The target was a DUF3768 domain-containing protein from Sphingomonadales.

Target sequence: MINFAELTPEQKAAYVEKVAGLNDQLRANINSPAPNIVVMTQGILAMVDSNPIIAVARQMELMFIVGNYANFSEDNNPHGERDFGDFEWRGVRCYWKIDYYDRQTEWGSPDPSDPGVTCRVLTILRADEY

Starting antibody Fv, with heavy (HC) and light (LC) chains each numbered sequentially: VH: QVQLQESGPGLVKPSETLSLTCTVSGFPTANAKSHWVRQAPGKGLEWLGVISYYGAADYNTPFTSRLTISVDTSKNQFSLKLSSVTAADTAVYYCARDDHYLIIHWGQGTLVTVSS VL: EIVLTQSPDFQSVTPKEKVTITCRASQSVSSRLHWYQQKPDQSPKLLIKHADILNSGIPSRFSGSGSGTDFTLTINSLEAEDAATYYCQQSRGTLWTFGQGTKLEIK

A model of the two together, with the target as the first chain:
């Protein structure tokens, strides 16, 4: 476990950029996330269609939007972790967020910069589910 | 379920350092930020600052010279030290945690009185 | 620093009436404006998040609106339990602020 209290401001910035890079990698590999997890909430799932062809197409569109997300600003990324984003999809305001759990997804990760002890969970949700 | 509990002395003498600890239970995620907010008797809420799990802190401007927020992830605690206190620092102190930049969990608050 | 100014500071209102509280930011906070309710001797409770999204478990008589610098909290058909102090809070960037509060009393 890194002793974060002993890090310089420059070392903390480098640590955060490593964490942000791992978040970027999860989004870039959103269709093959293992051992990390990608989840859609019930509200998102309700926005697909009863027609299974349309449902697949809508899910693919959604994954493309989240996977290619780059609209980071001080409003949604003030600390530089790139762990949250907002977007509009099918006329509805949506978010994606990444949470850092331990590998059993029971507790918070002891070190989010270490994939060996971290399970990242990316959740896609409607704003009103947040 | 996440719960927060403030602890520390309820009485602090003027010119001394106010020191509080917040204990977090129910661990939702590592990336939640930890906040301190205070409220003087009969007054409004005042945001004091925030700290990340990796120890990067941001302080409200009037407090940058007197306030230190720290985190001990091994104990699931974060703390506040406010130096050189006066009667104006008498307040209920709340700890809080956010979920991606939205405060969703508050402690019960603890009154700290600055008096001789 | 982004200053949030609420109006009014205090209002005495009759049950069942509509109440409107405003919050004005000294510079744009886009939609990063949240509303809290605080009853005496209690911790604040989140009512409205991101300007206009009702928090889970909050009665539908509460609603929010606005973006940028001008925001409104509305209580439609006030109930006795809504007597409280209401705060807006902005979360743009790393330095957060609260409005000064609006106290609502019944009768």
């Amino acid at each position: 476990m890194i002793n974060f209290a002993e890090l310089t401001p420059e070392q903390k910035a480098a640590y955060v950029e490593k964490v942000a890079g791992l978040n970027d990698q999860l989004r870039a590999n959103i269709n093959s996330p293992a051992p990390n997890i990608v989840v859609m909430t019930q509200g998102i799932l309700a926005m697909v269609d009863s027609n299974p062809i349309i449902a697949v197409a809508r899910q693919m569109e959604l994954m493309f939007i989240v996977g290619n997300y780059a609209n980071f600003s001080e409003d949604n990324n003030p600390h530089g972790e790139r762990d949250f984003g907002d977007f509009e999809w099918r006329g509805v305001r949506c978010y994606w967020k990444i949470d850092y759990y331990d590998r059993q997804t029971e507790w918070g990760s002891p070190d989010p910069s270490d994939p060996g002890v971290t399970c990242r969970v990316l959740t896609i949700l409607r704003a009103d589910e947040y | 379920q996440v719960q927060l509990q403030e602890s520390g002395p309820g009485l602090v003498k003027p010119s001394e350092t106010l020191s509080l600890t917040c204990t977090v239970s129910g661990f939702p995620t590592a990336n939640a930020k930890s906040h301190w907010v205070r409220q003087a008797p009969g007054k409004g809420l005042e945001w004091l600052g925030v700290i990340s799990y990796y120890g990067a802190a941001d302080y409200n401007t009037p407090f940058t010279s007197r306030l230190t927020i720290s985190v001990d992830t091994s104990k699931n605690q974060f703390s506040l030290k406010l130096s050189s206190v006066t009667a104006a620092d008498t307040a209920v102190y709340y700890c809080a945690r956010d979920d991606h930049y939205l405060i969703i969990h508050w402690g019960q608050g603890t009154l700290v009185t600055v008096s001789s | 620093e982004i200053v949030l100014t609420q109006s009014p500071d205090f209002q005495s209102v009759t049950p069942k009436e509509k109440v409107t509280i405003t919050c004005r930011a000294s510079q744009s906070v886009s939609s990063r404006l949240h509303w809290y309710q605080q009853k005496p001797d209690q911790s604040p409770k989140l009512l409205i998040k991101h300007a206009d999204i009702l928090n889970s478990g909050i009665p539908s008589r509460f609603s929010g609106s606005g973006s940028g610098t001008d925001f409104t909290l509305t209580i439609n058909s006030l109930e006795a339990e809504d007597a409280a102090t209401y705060y807006c809070q902005q979360s743009r960037g790393t330095l957060w602020t609260f409005g000064q509060g609006t106290k609502l009393e019944i009768k």

All structures and binding effects described here were inferred by computation, and none was measured.

## Mutant 1

In HC Pro28→Lys + HC Leu102→Ile, the proline had grazed target Tyr101 and Gly108, and the leucine had rested on target Tyr130. Predicted affinity was essentially unchanged, so the starting Fv remained the working design. HC Lys28 formed a backbone hydrogen bond with target Gly108, while the similarly hydrophobic isoleucine kept the leucine's contact.

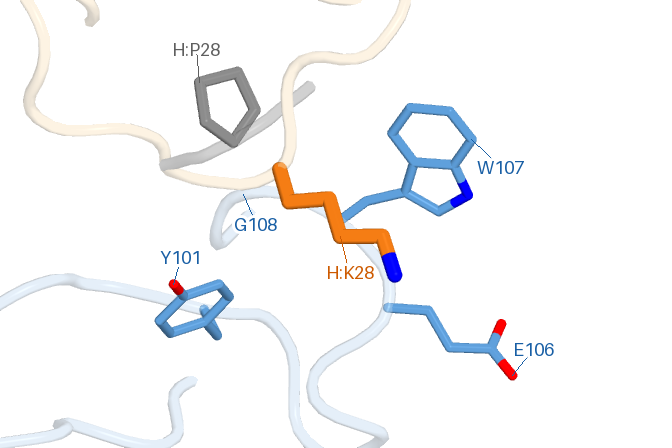
HC Pro28→Lys near target Tyr101 and Gly108, with the old side chain gray, the new one orange and target residues blue. Throughout, dashed lines are the polar contacts of just the one model drawn; the discussion ignores those that don't recur across predictions.

## Mutant 2

Next came HC His100→Phe + LC Gly93→Ala. The histidine had packed against target Asp83, Phe84 and Lys97 and hydrogen-bonded to Tyr130 and the Ile98 backbone; the glycine had brushed target Glu74 and Pro78. The calculation disfavored the pair. HC Phe100 kept the packing without those hydrogen bonds, and LC Ala93 made no lasting contact. Lost polar bonding was a plausible cause, though neither mutation was isolated here.

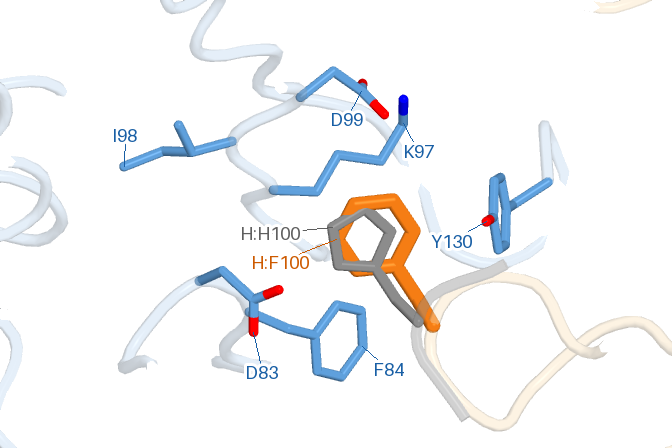
HC His100→Phe among target Asp83, Phe84, Lys97 and Ile98.

## Mutant 3

LC Ser30→Met + LC Asn55→Asp replaced a serine that skimmed target Asp75 and an asparagine with no stable partner. The mutant was about level by the score and was not kept. LC Met30 found no steady contact and LC Asp55 only grazed target Tyr130, probably too little to matter.

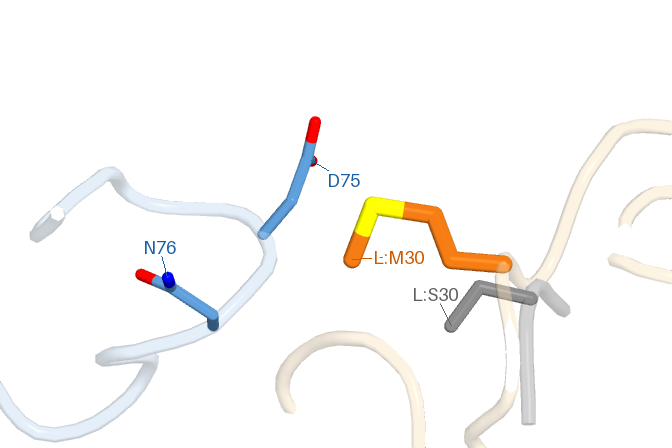
LC Ser30→Met near target Asp75 and Asn76.

## Mutant 4

Before HC Thr29→Ser + LC Arg92→Tyr, the threonine lay against target Asp99 and Tyr101, and the arginine formed a salt bridge with target Asp75. The mutant was predicted to bind more tightly and became the working design. HC Ser29 kept its packing and added hydrogen bonds to target Asp99 and the Tyr100 backbone. LC Tyr92 lay along target Glu74 and Asp75, and LC Ser30 gained a hydrogen bond to that aspartate. A better-placed hydroxyl, broader aromatic contact or both may have outweighed the lost salt bridge.

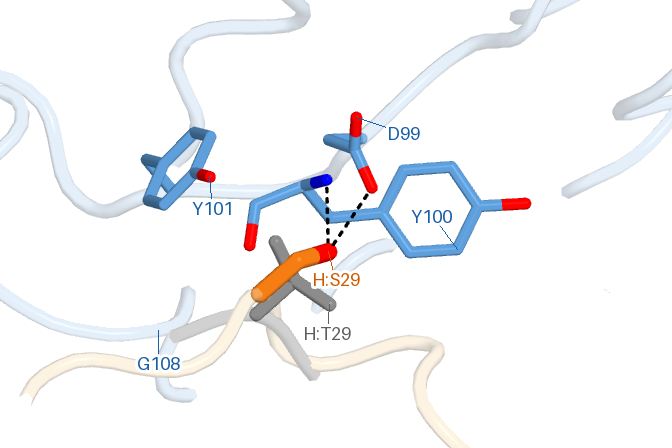
HC Thr29→Ser beside target Asp99, Tyr100 and Tyr101.

## Mutant 5

This mutant carried HC Tyr54→Asn + LC Ile53→Leu + LC Gly93→Arg. The tyrosine had covered target Phe4, Tyr15 and Val16 and hydrogen-bonded to Glu81. The isoleucine had touched target Arg93, Ala127 and Asp128, and the glycine had skimmed target Glu74 and Pro78. Predicted affinity fell, and the working design stood. HC Asn54 retained only target Phe4, LC Leu53 retained only target Ala127, and HC Lys33 lost its salt bridge to target Glu81. A new salt bridge from LC Arg93 to target Glu74 apparently could not compensate.

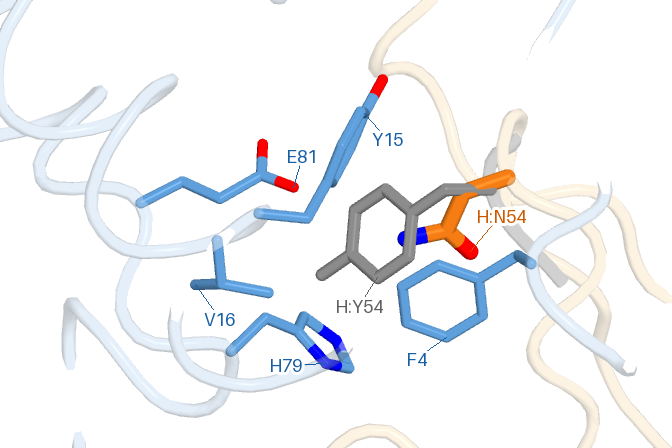
HC Tyr54→Asn with target Phe4, Tyr15, Val16 and Glu81.

## Mutant 6

In HC Phe27→Met + HC Asn31→Asp + LC Ser30→Leu, the phenylalanine had leaned on target Glu106 and Trp107. The asparagine had hydrogen-bonded to target Asp83 and the Ile98 backbone, and the serine to target Asp75. The combination was inferior by the score and was dropped. HC Asp31 sat near target Glu81, Asp83 and Asp99, suggesting charge repulsion. HC Met27 also scarcely reached target Trp107, and LC Leu30 traded a hydrogen bond for packing.

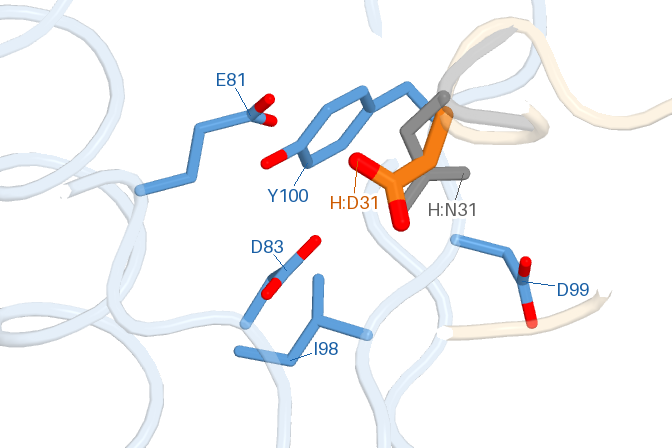
HC Asn31→Asp near target Glu81, Asp83 and Asp99.

## Mutant 7

HC Tyr101→Arg + LC Tyr92→Arg replaced two rings. The first had contacted target Pro78, His79 and Phe84 and hydrogen-bonded to Asp83; the second had lain on target Glu74 and Asp75. Predicted binding hardly moved, and the working design stayed. HC Arg101 touched only target Pro78, and LC Arg92 regained its salt bridge to target Asp75 as LC Arg32 lost its own to that residue. Gains and losses may have cancelled.

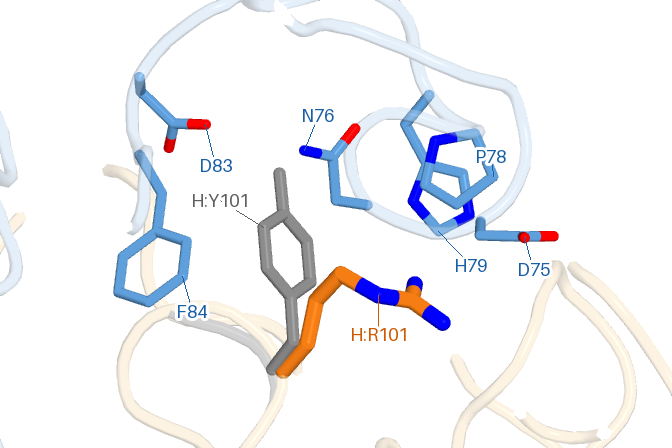
HC Tyr101→Arg with target Pro78, His79, Asp83 and Phe84.

## Mutant 8

LC Arg32→Tyr + LC Lys49→Met replaced an arginine salt-bridged to target Asp75 and Asp86 and a framework lysine hydrogen-bonded to the backbone of target Tyr130. The pair was predicted to weaken binding and was set aside. LC Tyr32 lay against target Asp75 and Asn76, and LC Met49 against target Tyr130, but the polar bonds were gone. Neutral packing seemed a poor substitute for positive charge on this acidic surface.

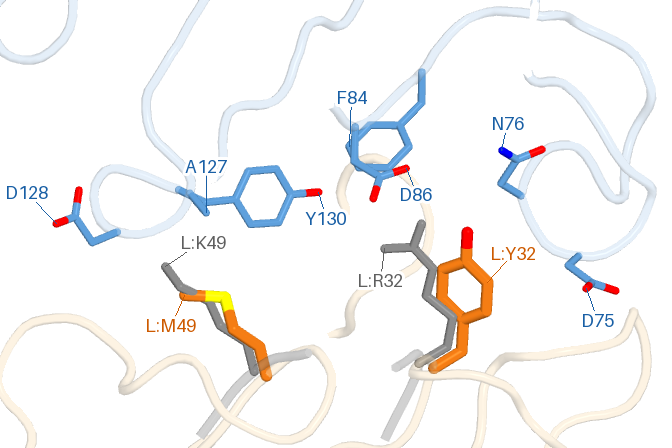
LC Arg32→Tyr + LC Lys49→Met with target Asp75, Asp86 and Tyr130.

## Mutant 9

The mutations were HC Tyr54→Asp + HC Asp99→Tyr + LC Asn55→His. The tyrosine had engaged target Phe4, Tyr15, Val16 and Glu81. The aspartate had formed a salt bridge with target Lys97 and contacted target Tyr130, which the asparagine brushed. This mutant was predicted to bind far more weakly and was discarded. It could not be placed reliably on the target, so no contacts were available to explain the drop.

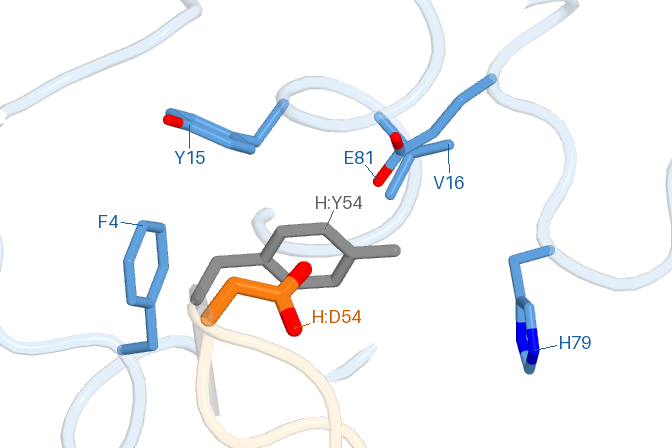
The site of HC Tyr54→Asp, with target Phe4, Tyr15, Val16 and Glu81.

## Mutant 10

HC Tyr54→Thr + HC Tyr101→Arg + LC Arg32→Leu altered, respectively, the ring on the target's Phe4 patch, the ring beside target Pro78 and His79, and the partner of target Asp75 and Asp86. The calculation disfavored the set, leaving the working design in place. HC Thr54 kept only target Phe4, HC Arg101 made glancing contacts, and LC Leu32 disengaged. Lost aromatic packing and salt bridges, including that of HC Lys33 with target Glu81, were likely costs.

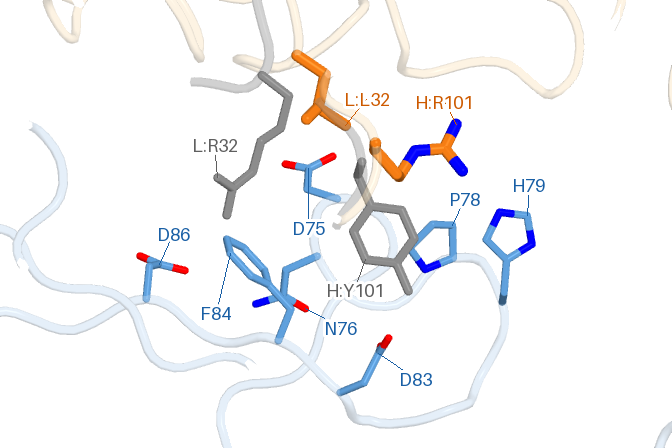
HC Tyr101→Arg + LC Arg32→Leu near target Asp75, Pro78, His79 and Asp86.

## Mutant 11

HC Tyr101→Arg alone removed the ring that met target Pro78, His79, Asp83 and Phe84. Predicted affinity rose, and the mutation joined the working design. HC Arg101 rested on target Pro78 and hydrogen-bonded to target His79, which also gained a bond from HC Asp58. A flexible, positive donor may suit this loop and its acidic surroundings. In hindsight, the accompanying mutations probably masked this benefit in mutants 7 and 10, implying that LC position 92 preferred tyrosine to arginine here.

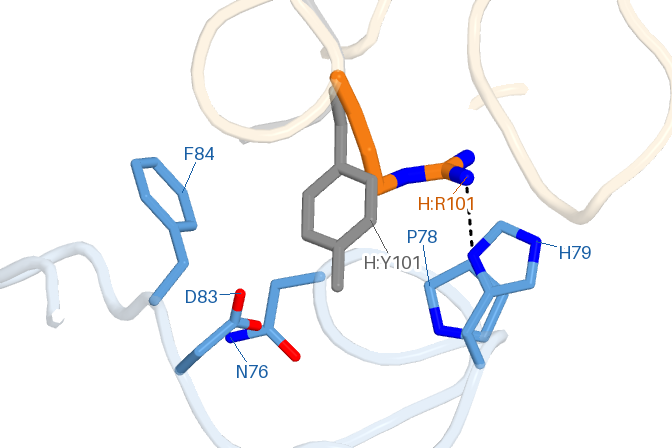
HC Tyr101→Arg beside target Asn76, Pro78 and His79.

## Mutant 12

In HC Ser29→Pro + HC Asp99→Tyr, the serine had hydrogen-bonded to target Asp99. The binder's aspartate had paired with target Lys97 while lying close to the like-charged target Asp99. The mutant was inferior by the score and was not carried forward. HC Pro29 kept the packing but lost the hydrogen bond, and HC Tyr99 kept only its backbone bond to target Tyr130. Any relief of repulsion apparently failed to repay these losses.

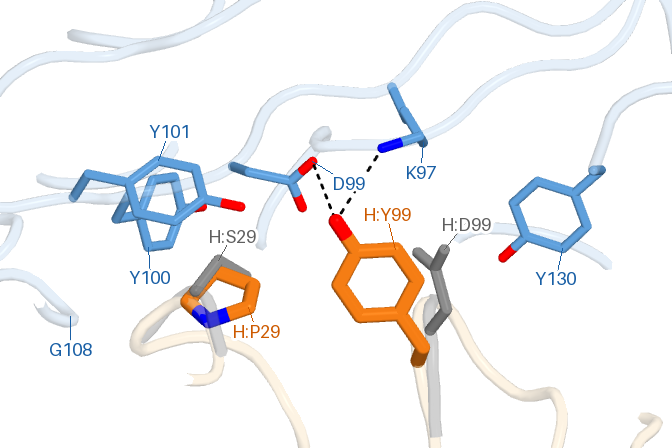
HC Ser29→Pro + HC Asp99→Tyr with target Lys97, Asp99, Tyr101 and Tyr130.

## Mutant 13

This mutant combined HC Pro28→Thr + HC Asn31→Ser + HC Tyr53→His. The proline had lightly touched target Tyr101, Trp107 and Gly108, the asparagine had bonded to target Asp83 and Ile98, and the tyrosine had rested on target Pro112. The calculation favored the trio, which entered the working design. New hydrogen bonds joined the backbones of HC Thr28 and target Gly108, HC Ser31 to target Asp99, and HC His53 to the backbone of target Ser109. HC Phe27 also reached target Tyr101 and Thr105. A closer fit along this strand and loop seemed likely, though no single mutation could be credited.

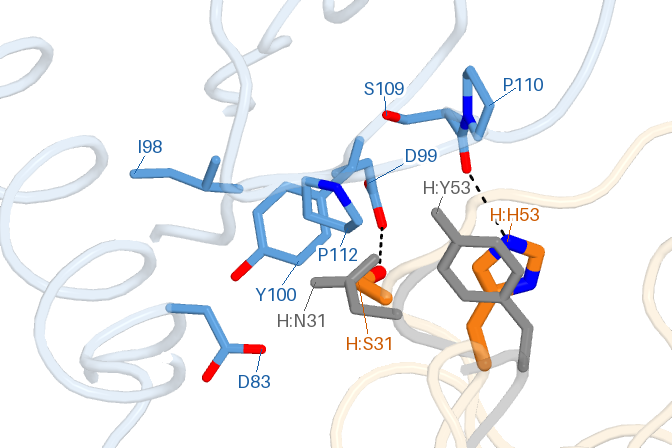
HC Asn31→Ser + HC Tyr53→His with target Asp83, Asp99, Ser109 and Pro112.

## Mutant 14

HC His100→Phe, now alone, replaced a histidine nestled against target Phe84 and Lys97 and hydrogen-bonded to target Asp83, Tyr130 and the Ile98 backbone. Predicted affinity fell sharply, and the mutation was rejected. HC Phe100 occupied the same site without those bonds, and HC Thr28 lost its link to target Gly108. Consistent with mutant 2, the site appeared to need histidine's polar nitrogens as well as a ring.

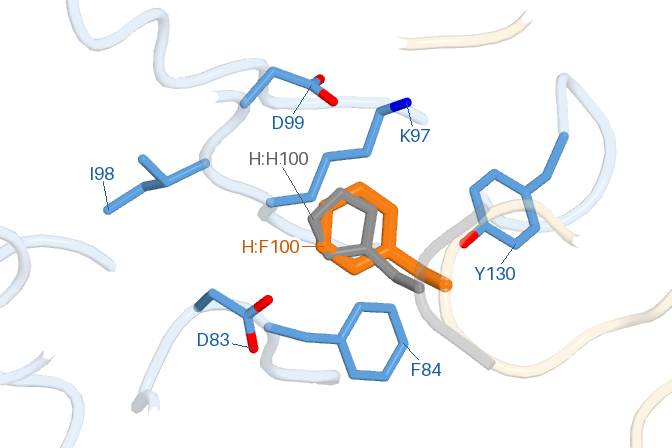
HC His100→Phe with target Asp83, Phe84, Lys97, Ile98 and Tyr130.

## Final design

Mutant 13 was the best overall and was predicted to bind far more tightly than the start, with a confidently modelled interface. It carried HC Pro28→Thr + HC Thr29→Ser + HC Asn31→Ser + HC Tyr53→His + HC Tyr101→Arg + LC Arg92→Tyr.

Final sequence: VH: QVQLQESGPGLVKPSETLSLTCTVSGFTSASAKSHWVRQAPGKGLEWLGVISHYGAADYNTPFTSRLTISVDTSKNQFSLKLSSVTAADTAVYYCARDDHRLIIHWGQGTLVTVSS VL: EIVLTQSPDFQSVTPKEKVTITCRASQSVSSRLHWYQQKPDQSPKLLIKHADILNSGIPSRFSGSGSGTDFTLTINSLEAEDAATYYCQQSYGTLWTFGQGTKLEIK

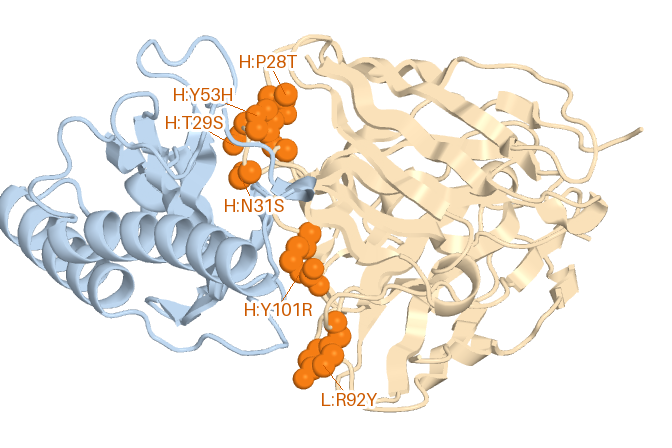
The final complex, with the target pale blue, the binder pale orange and side chains that differ from the start as orange spheres.

## What the predictions favored

Along target residues 97–101 and the following loop, the predictions favored hydrogen bonding: histidine at HC 100 most clearly and, within combined mutations, small hydroxyl side chains at HC 28, 29 and 31 and histidine at HC 53. Aromatic rings at HC 27, HC 54 and LC 92 supplied packing around target Trp107, Phe4 and Asp75, respectively.

Charge was favored where it had a partner. HC Arg101 met target His79, HC Lys33 target Glu81, LC Arg32 target Asp75 and Asp86, LC Lys49 the target's terminal Tyr130, and HC Asp99 target Lys97.

The clearest thing to avoid was phenylalanine at HC 100. Combined mutants also argued against shrinking HC Tyr54, placing an acid at HC 31 or proline at HC 29, and neutralizing LC Arg32, LC Lys49 or HC Asp99.